Engineer: The target is an ECF-subfamily RNA polymerase sigma-70 factor from Chitinophagaceae. Its largely helical site mixes aromatic and aliphatic side chains with arginines. How does a nanobody cover the greasy parts while satisfying those charges?
Target: MSLPTSYHEKELLLLISQGDEQAFEQLFNQYVPLLQPYLLNMLKSEQAVEDAIQNTFIRIWLQRDKLTDVEFPRTWITRIAVNECLNMLRRKQTEKKALDKWQEIAPSQSGIETDTQFHQTRELVQQAIDKLSPQRRKIYEMSRLQGRPVSEIAEELGLSVQTVKNTLGISLELIREHLKNNGILIPAVVFWTFLGIF
Starting nanobody: QVQLQESGGGSVQAGGSLRLSCVASGSISSFLFVDWYRQAPGKQRELVAGIFLFGIIEYGDFVKGRFTISRDNAKNTVYLQMDSLKPEDTAVYYCAAARGDGISSGYNYWGHGTQVTVSS

Analyst: Every structure and binding change here is a computed prediction, with nothing measured. Numbering each chain sequentially, the binder starts with hydrophobic CDR1 and CDR2 residues around target Y38, T78 and W102. Its D35 and E58 pair with target R74, while its CDR3 backbone hydrogen-bonds to target R79.

Engineer: Would swapping the starting design for the I56F, R99K, I103T, S105D variant improve binding?

Analyst: No, a predicted setback. Originally, binder I56 rests against target P37 and Y38, while R99, I103 and S105 make backbone hydrogen bonds to target R79, W76 and T75 respectively. The variant cannot be placed reliably, so its new contacts are unknown.

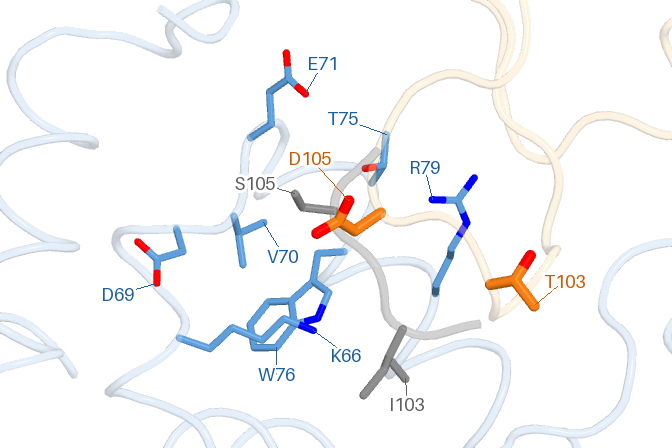
S105D and I103T near target V70, T75, W76 and R79, with old side chains gray, new ones orange and target residues blue. Each close-up shows one of several predicted models, with close polar atoms joined by dashes; some don't hold up in repeat predictions, and the text doesn't count them.

Engineer: After S30G, D101S and Y107F, does it bind more or less avidly?

Analyst: Far less avidly, the prediction says. Binder S30 only grazes the target, but D101 lies along target A106 and P107, and Y107 covers target F72 and T75. Losing a charge or hydroxyl in CDR3 might matter, though no dependable pose emerges to check.

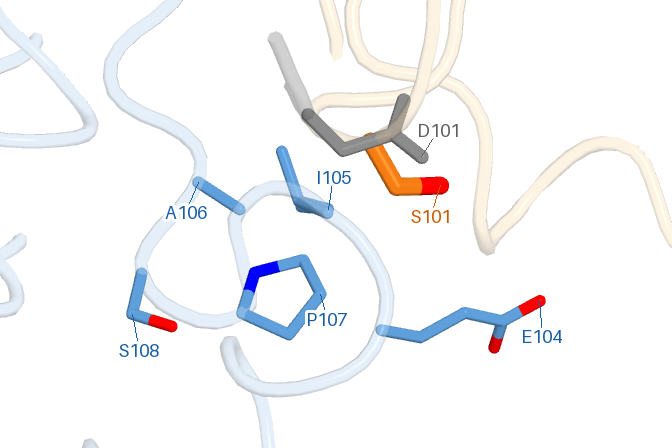
D101S beside target I105, A106 and P107.

Engineer: How does S104K with G106E look?

Analyst: Poor; predicted binding deteriorates. Both original CDR3 residues hydrogen-bond to target R79 through their backbones. Long, charged replacements could disturb that loop shape, but the variant's placement is too uncertain to tell.

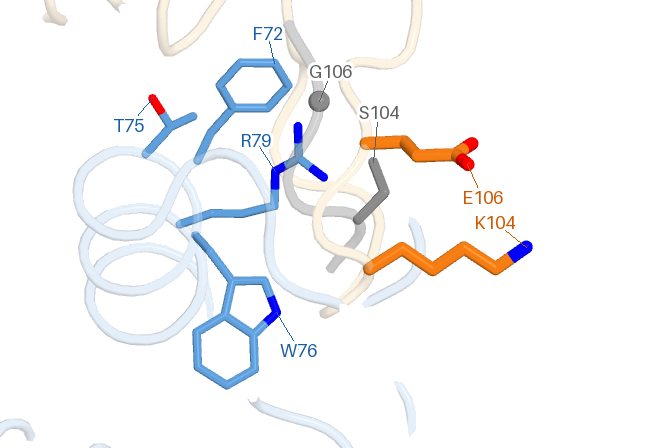
G106E and S104K near target F72, T75, W76 and R79.

Engineer: Would F52L, I56F and Y107D improve on the starting design?

Analyst: No, a large setback is predicted, with no trustworthy pose. Binder F52 leans on target R74, I56 on Y38, and Y107 on F72. Aspartate plausibly makes a poor substitute for a ring against phenylalanine, though the CDR2 changes could contribute.

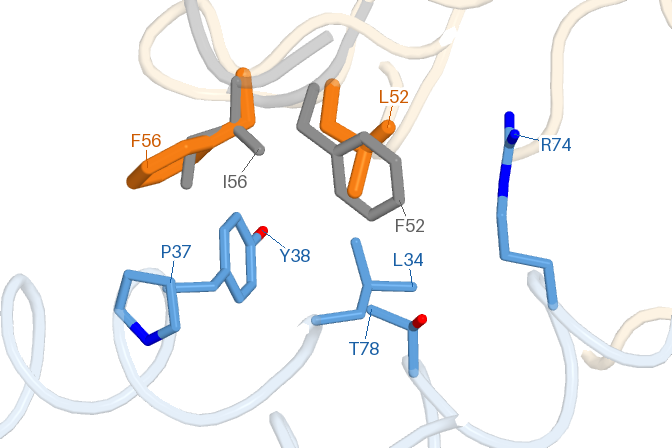
I56F and F52L near target P37, Y38, R74 and T78.

Engineer: With G100L and G102S, is binding tighter or looser?

Analyst: Tighter, by prediction, making this the best design so far. In CDR3, G100 offers a backbone hydrogen bond to target I105; leucine instead nestles among target R79, V82, N83 and I105. Position 102 merely brushes the target before and after. Filling that partly hydrophobic patch is the likelier explanation, although the changes come together and binder F52 also shifts toward target T78 and V82.

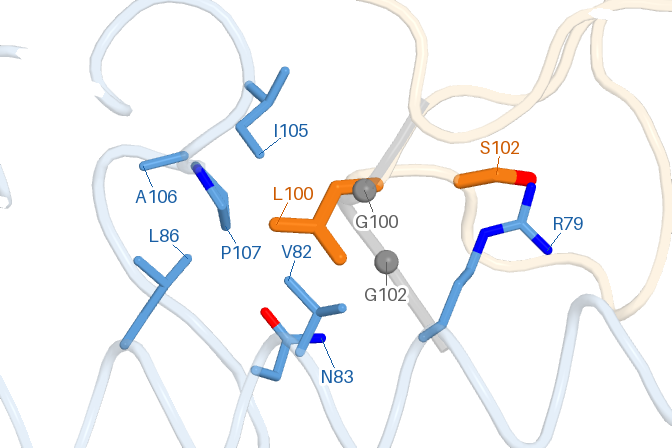
G100L and G102S near target R79, V82, N83 and I105.

Engineer: Building on that, how do F31W, D35W, S104K and N108E look?

Analyst: Very poor; predicted binding falls sharply, leaving no reliable pose. Binder F31 and N108 have little contact beforehand, while S104 bonds to target R79. D35W removes a salt bridge to target R74 and adds bulk, making it a suspect, though an unproven one.

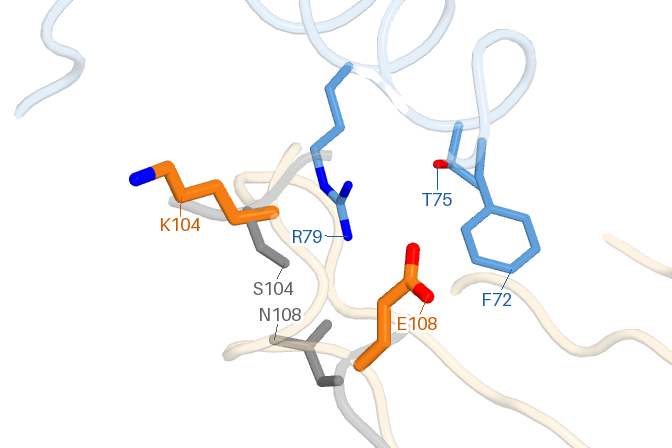
N108E and S104K, laid onto the earlier pose, near target F72, T75 and R79.

Engineer: Would F54W, S104W, G106W and Y107V be an improvement?

Analyst: No, a major predicted setback. Binder F54 meets target N41 and W102, S104 and G106 hold target R79, and Y107 covers target F72 while hydrogen-bonding to R74. Adding tryptophans while removing that tyrosine may overwhelm the fit; the new arrangement is unresolved.

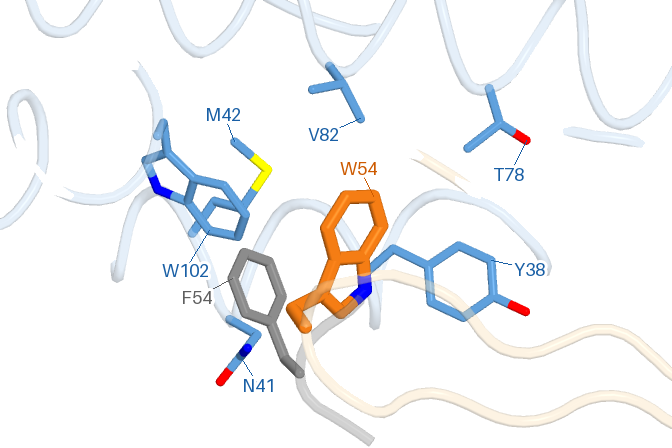
F54W near target Y38, N41 and W102.

Engineer: After F33H, R99F and N108Q, more avid or less?

Analyst: Much less, in the model. Binder F33 in CDR1 sits against target R74, T75 and T78, R99 bonds through its backbone to target R79, and N108 is peripheral. A more polar ring at 33 or an uncharged one at 99 might fit badly, but no credible pose distinguishes them.

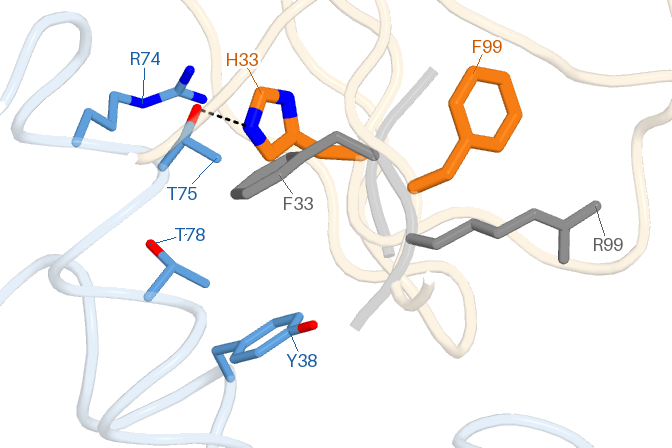
F33H and R99F with target Y38, R74, T75 and T78.

Engineer: How does the combination F33D, E58P and S105R look?

Analyst: Bad; computed binding deteriorates greatly, with no settled pose. The changes remove binder F33's ring, E58's bonds to target R74 and Y38, and the small S105 tucked against target V70 and W76. Burying charge or straining CDR2 with proline could each be costly.

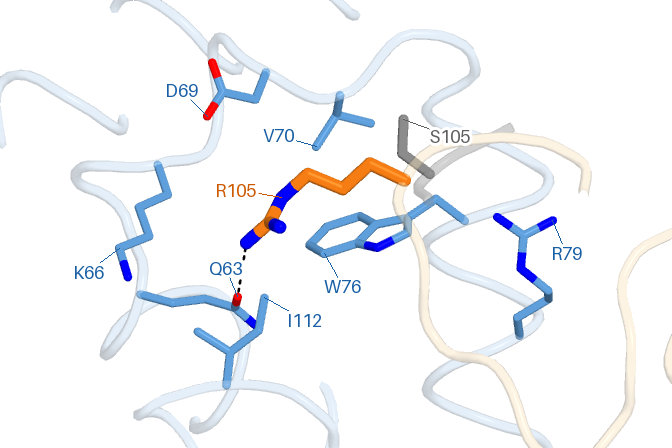
S105R near target D69, V70, W76 and R79.

Engineer: Would trading the best design so far for I56M, Y59T and S104W help?

Analyst: No, the prediction is a setback. Binder position 56 moves from target Y38 to P37, and 59 loses its backbone bond to target S2. W104 reaches target Q63, K66, V70 and W76, but gives up the backbone bond to R79. The added surface apparently fails to repay the combined losses.

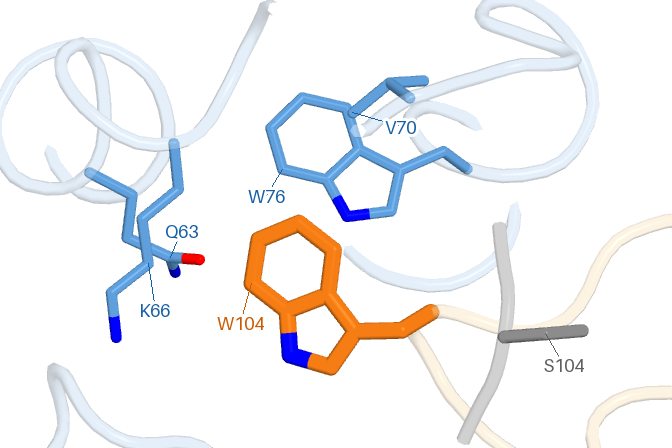
S104W with target Q63, K66, V70 and W76.

Engineer: After F33L, R99K and S102D, does it bind more or less avidly?

Analyst: More avidly, the model suggests, so these changes carry forward. Binder L33 touches target T75 and T78 more lightly than phenylalanine, K99 keeps the backbone bond to target R79, and D102 has no steady partner. Those contacts hardly explain the gain. It may come from resettling, as binder S29 now hydrogen-bonds to target E104, F52 regains target R74, and L53 meets target Y38.

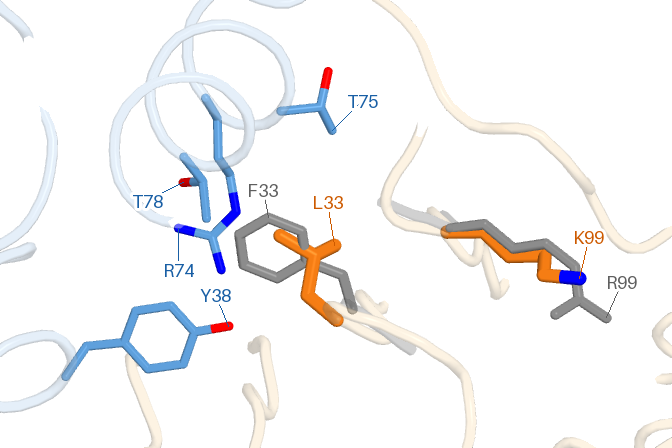
F33L and R99K with target Y38, R74, T75 and T78.

Engineer: On that background, how do F52L, L53I and G106Q look?

Analyst: Unremarkable, with predicted binding about unchanged, so they are not kept. Binder L52 retains target Y38 but loses R74 and T78, while I53 retains target W102 and I105 but loses Y38. Q106 preserves the backbone bond to target R79 and adds a hydrogen bond to E71. Gains and losses may cancel, and position 106 evidently need not be glycine.

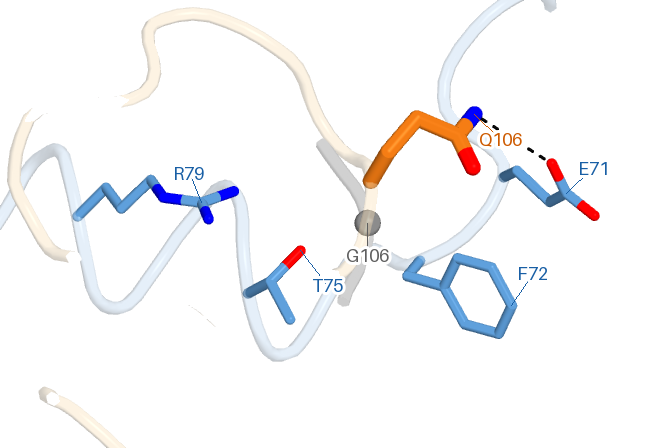
G106Q near target E71, F72, T75 and R79.

Engineer: Would F52R, I56N, D101G and D102S give us a better binder?

Analyst: No, a steep predicted decline, with no convincing placement. Binder D101 and D102 contribute little direct contact, but F52 and I56 both cover target Y38. Making them polar, and putting a positive charge near target R74, plausibly spoils that patch.

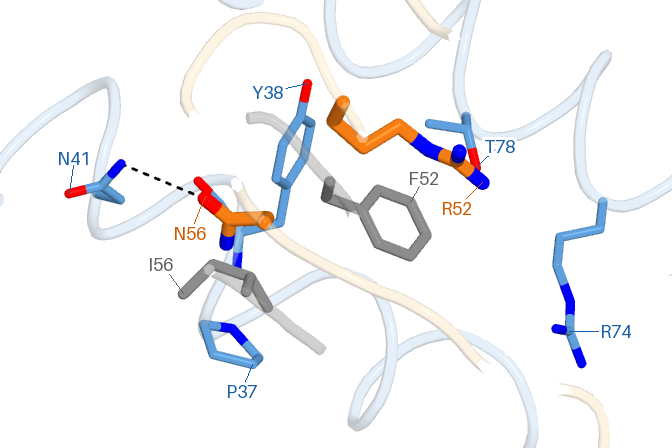
F52R and I56N near target Y38, N41, R74 and T78.

Engineer: With F54L and A98V, does binding strengthen or weaken?

Analyst: It is predicted to weaken. Binder F54 spans target N41, K101 and W102, whereas leucine keeps only W102. Position 98 skims target R79 either way, and binder S29 loses its bond to target E104. The ring's broader reach may matter, although A98V could share responsibility.

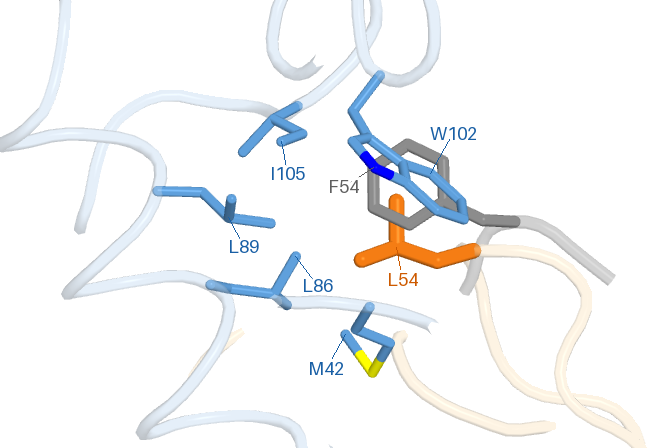
F54L near target M42, W102 and I105, with the old binder laid onto the new pose.

Engineer: How do L32F, Y59S and S104N look?

Analyst: Neutral; computed binding stays about level, and the best design so far stands. Binder F32 keeps target T78 and R79 but loses Y38 and V82. S59 grazes the target's N-terminus, where tyrosine has no steady contact. N104 loses the backbone bond to target R79, but binder S105 picks one up, perhaps compensating.

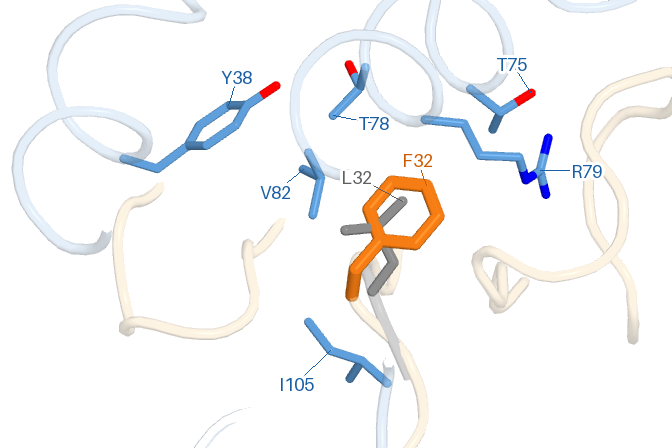
L32F near target Y38, T78, R79 and V82.

Engineer: Would switching to L53D and Y107F improve things?

Analyst: No, a large predicted setback. Binder D53 gains a salt bridge to target K101 but abandons leucine's contacts with Y38, W102 and I105. F107 keeps target F72 and loses T75. A carboxylate beside that hydrophobic patch may cost more than its bridge returns. However, Y107F appears in another badly faring variant too, so the missing hydroxyl is also suspect.

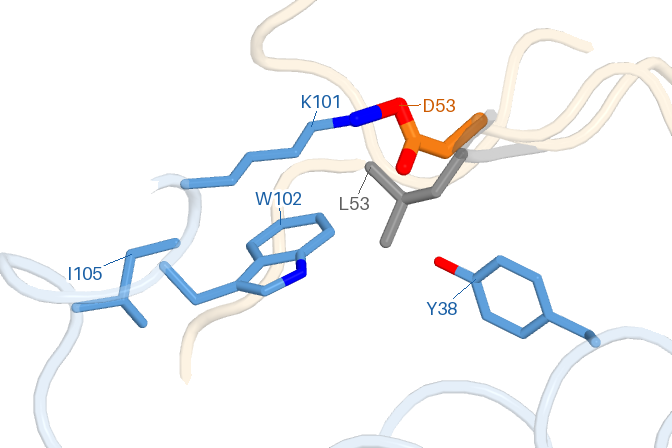
L53D with target Y38, K101, W102 and I105.

Engineer: After L53A, E58D, K99R and D102S, does it bind more or less avidly?

Analyst: More avidly, by prediction, and all are kept. Binder A53 only brushes target Y38, W102 and I105, but its neighbours close in, with L32 reaching W102 and F54 reaching I105. D58 keeps the salt bridge to target R74 while losing L34. Restored R99 keeps its backbone bond to target R79, and restored S102 grazes it. Alanine may make room without introducing charge, though no change is isolated.

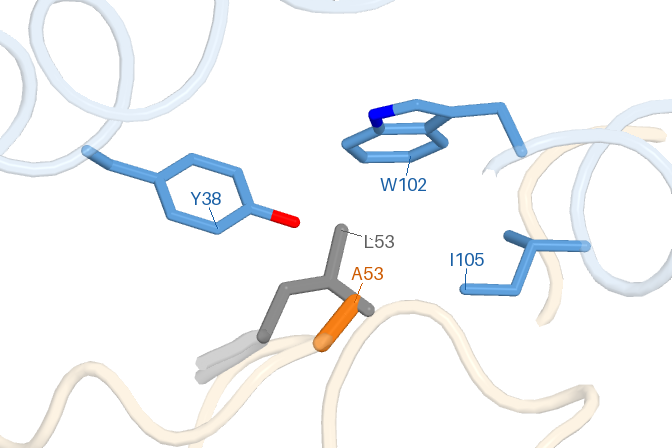
L53A beside target Y38, W102 and I105.

Engineer: Which design comes out best overall?

Analyst: That one, differing from the start by F33L, L53A, E58D, G100L and G102S. Its predicted binding is far better than the starting design's, with moderate confidence in the interface.
Final nanobody: QVQLQESGGGSVQAGGSLRLSCVASGSISSFLLVDWYRQAPGKQRELVAGIFAFGIIDYGDFVKGRFTISRDNAKNTVYLQMDSLKPEDTAVYYCAAARLDSISSGYNYWGHGTQVTVSS

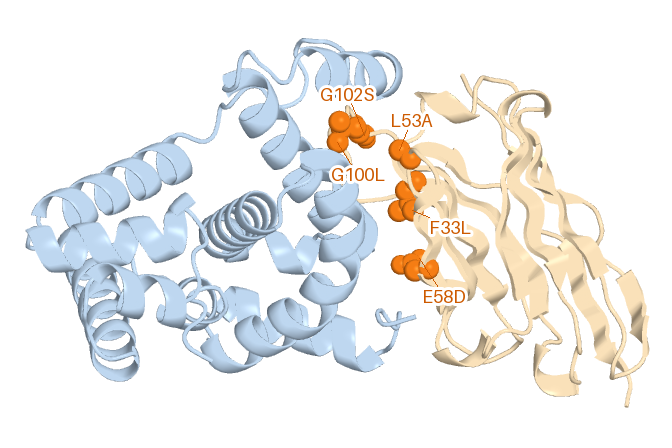
The final complex, with the target pale blue, the binder pale orange and side chains that differ from the start as orange spheres.

Engineer: So what does this target want from a binder?

Analyst: The predictions favor hydrophobic cover around a few polar anchors. Binder L32, F52, F54 and I56 cover the patch around target Y38 and W102, with a nonpolar residue at 53 that can be as small as alanine. Leucine suits position 33, and L100 fills the space by target V82 and I105. Acidic residues at 35 and 58 pair with target R74. The CDR3 backbone at 99, 104 and 106 holds target R79, small S105 fits against target V70 and W76, and Y107 joins framework Y37 and W110 around target F72.

The predictions argue against charge at binder positions 52, 53 or 105, tryptophan or lysine at 104, shrinking F54, replacing Y107, and removing the acids facing target R74. Since these changes all arrive in combinations, each warning remains an inference.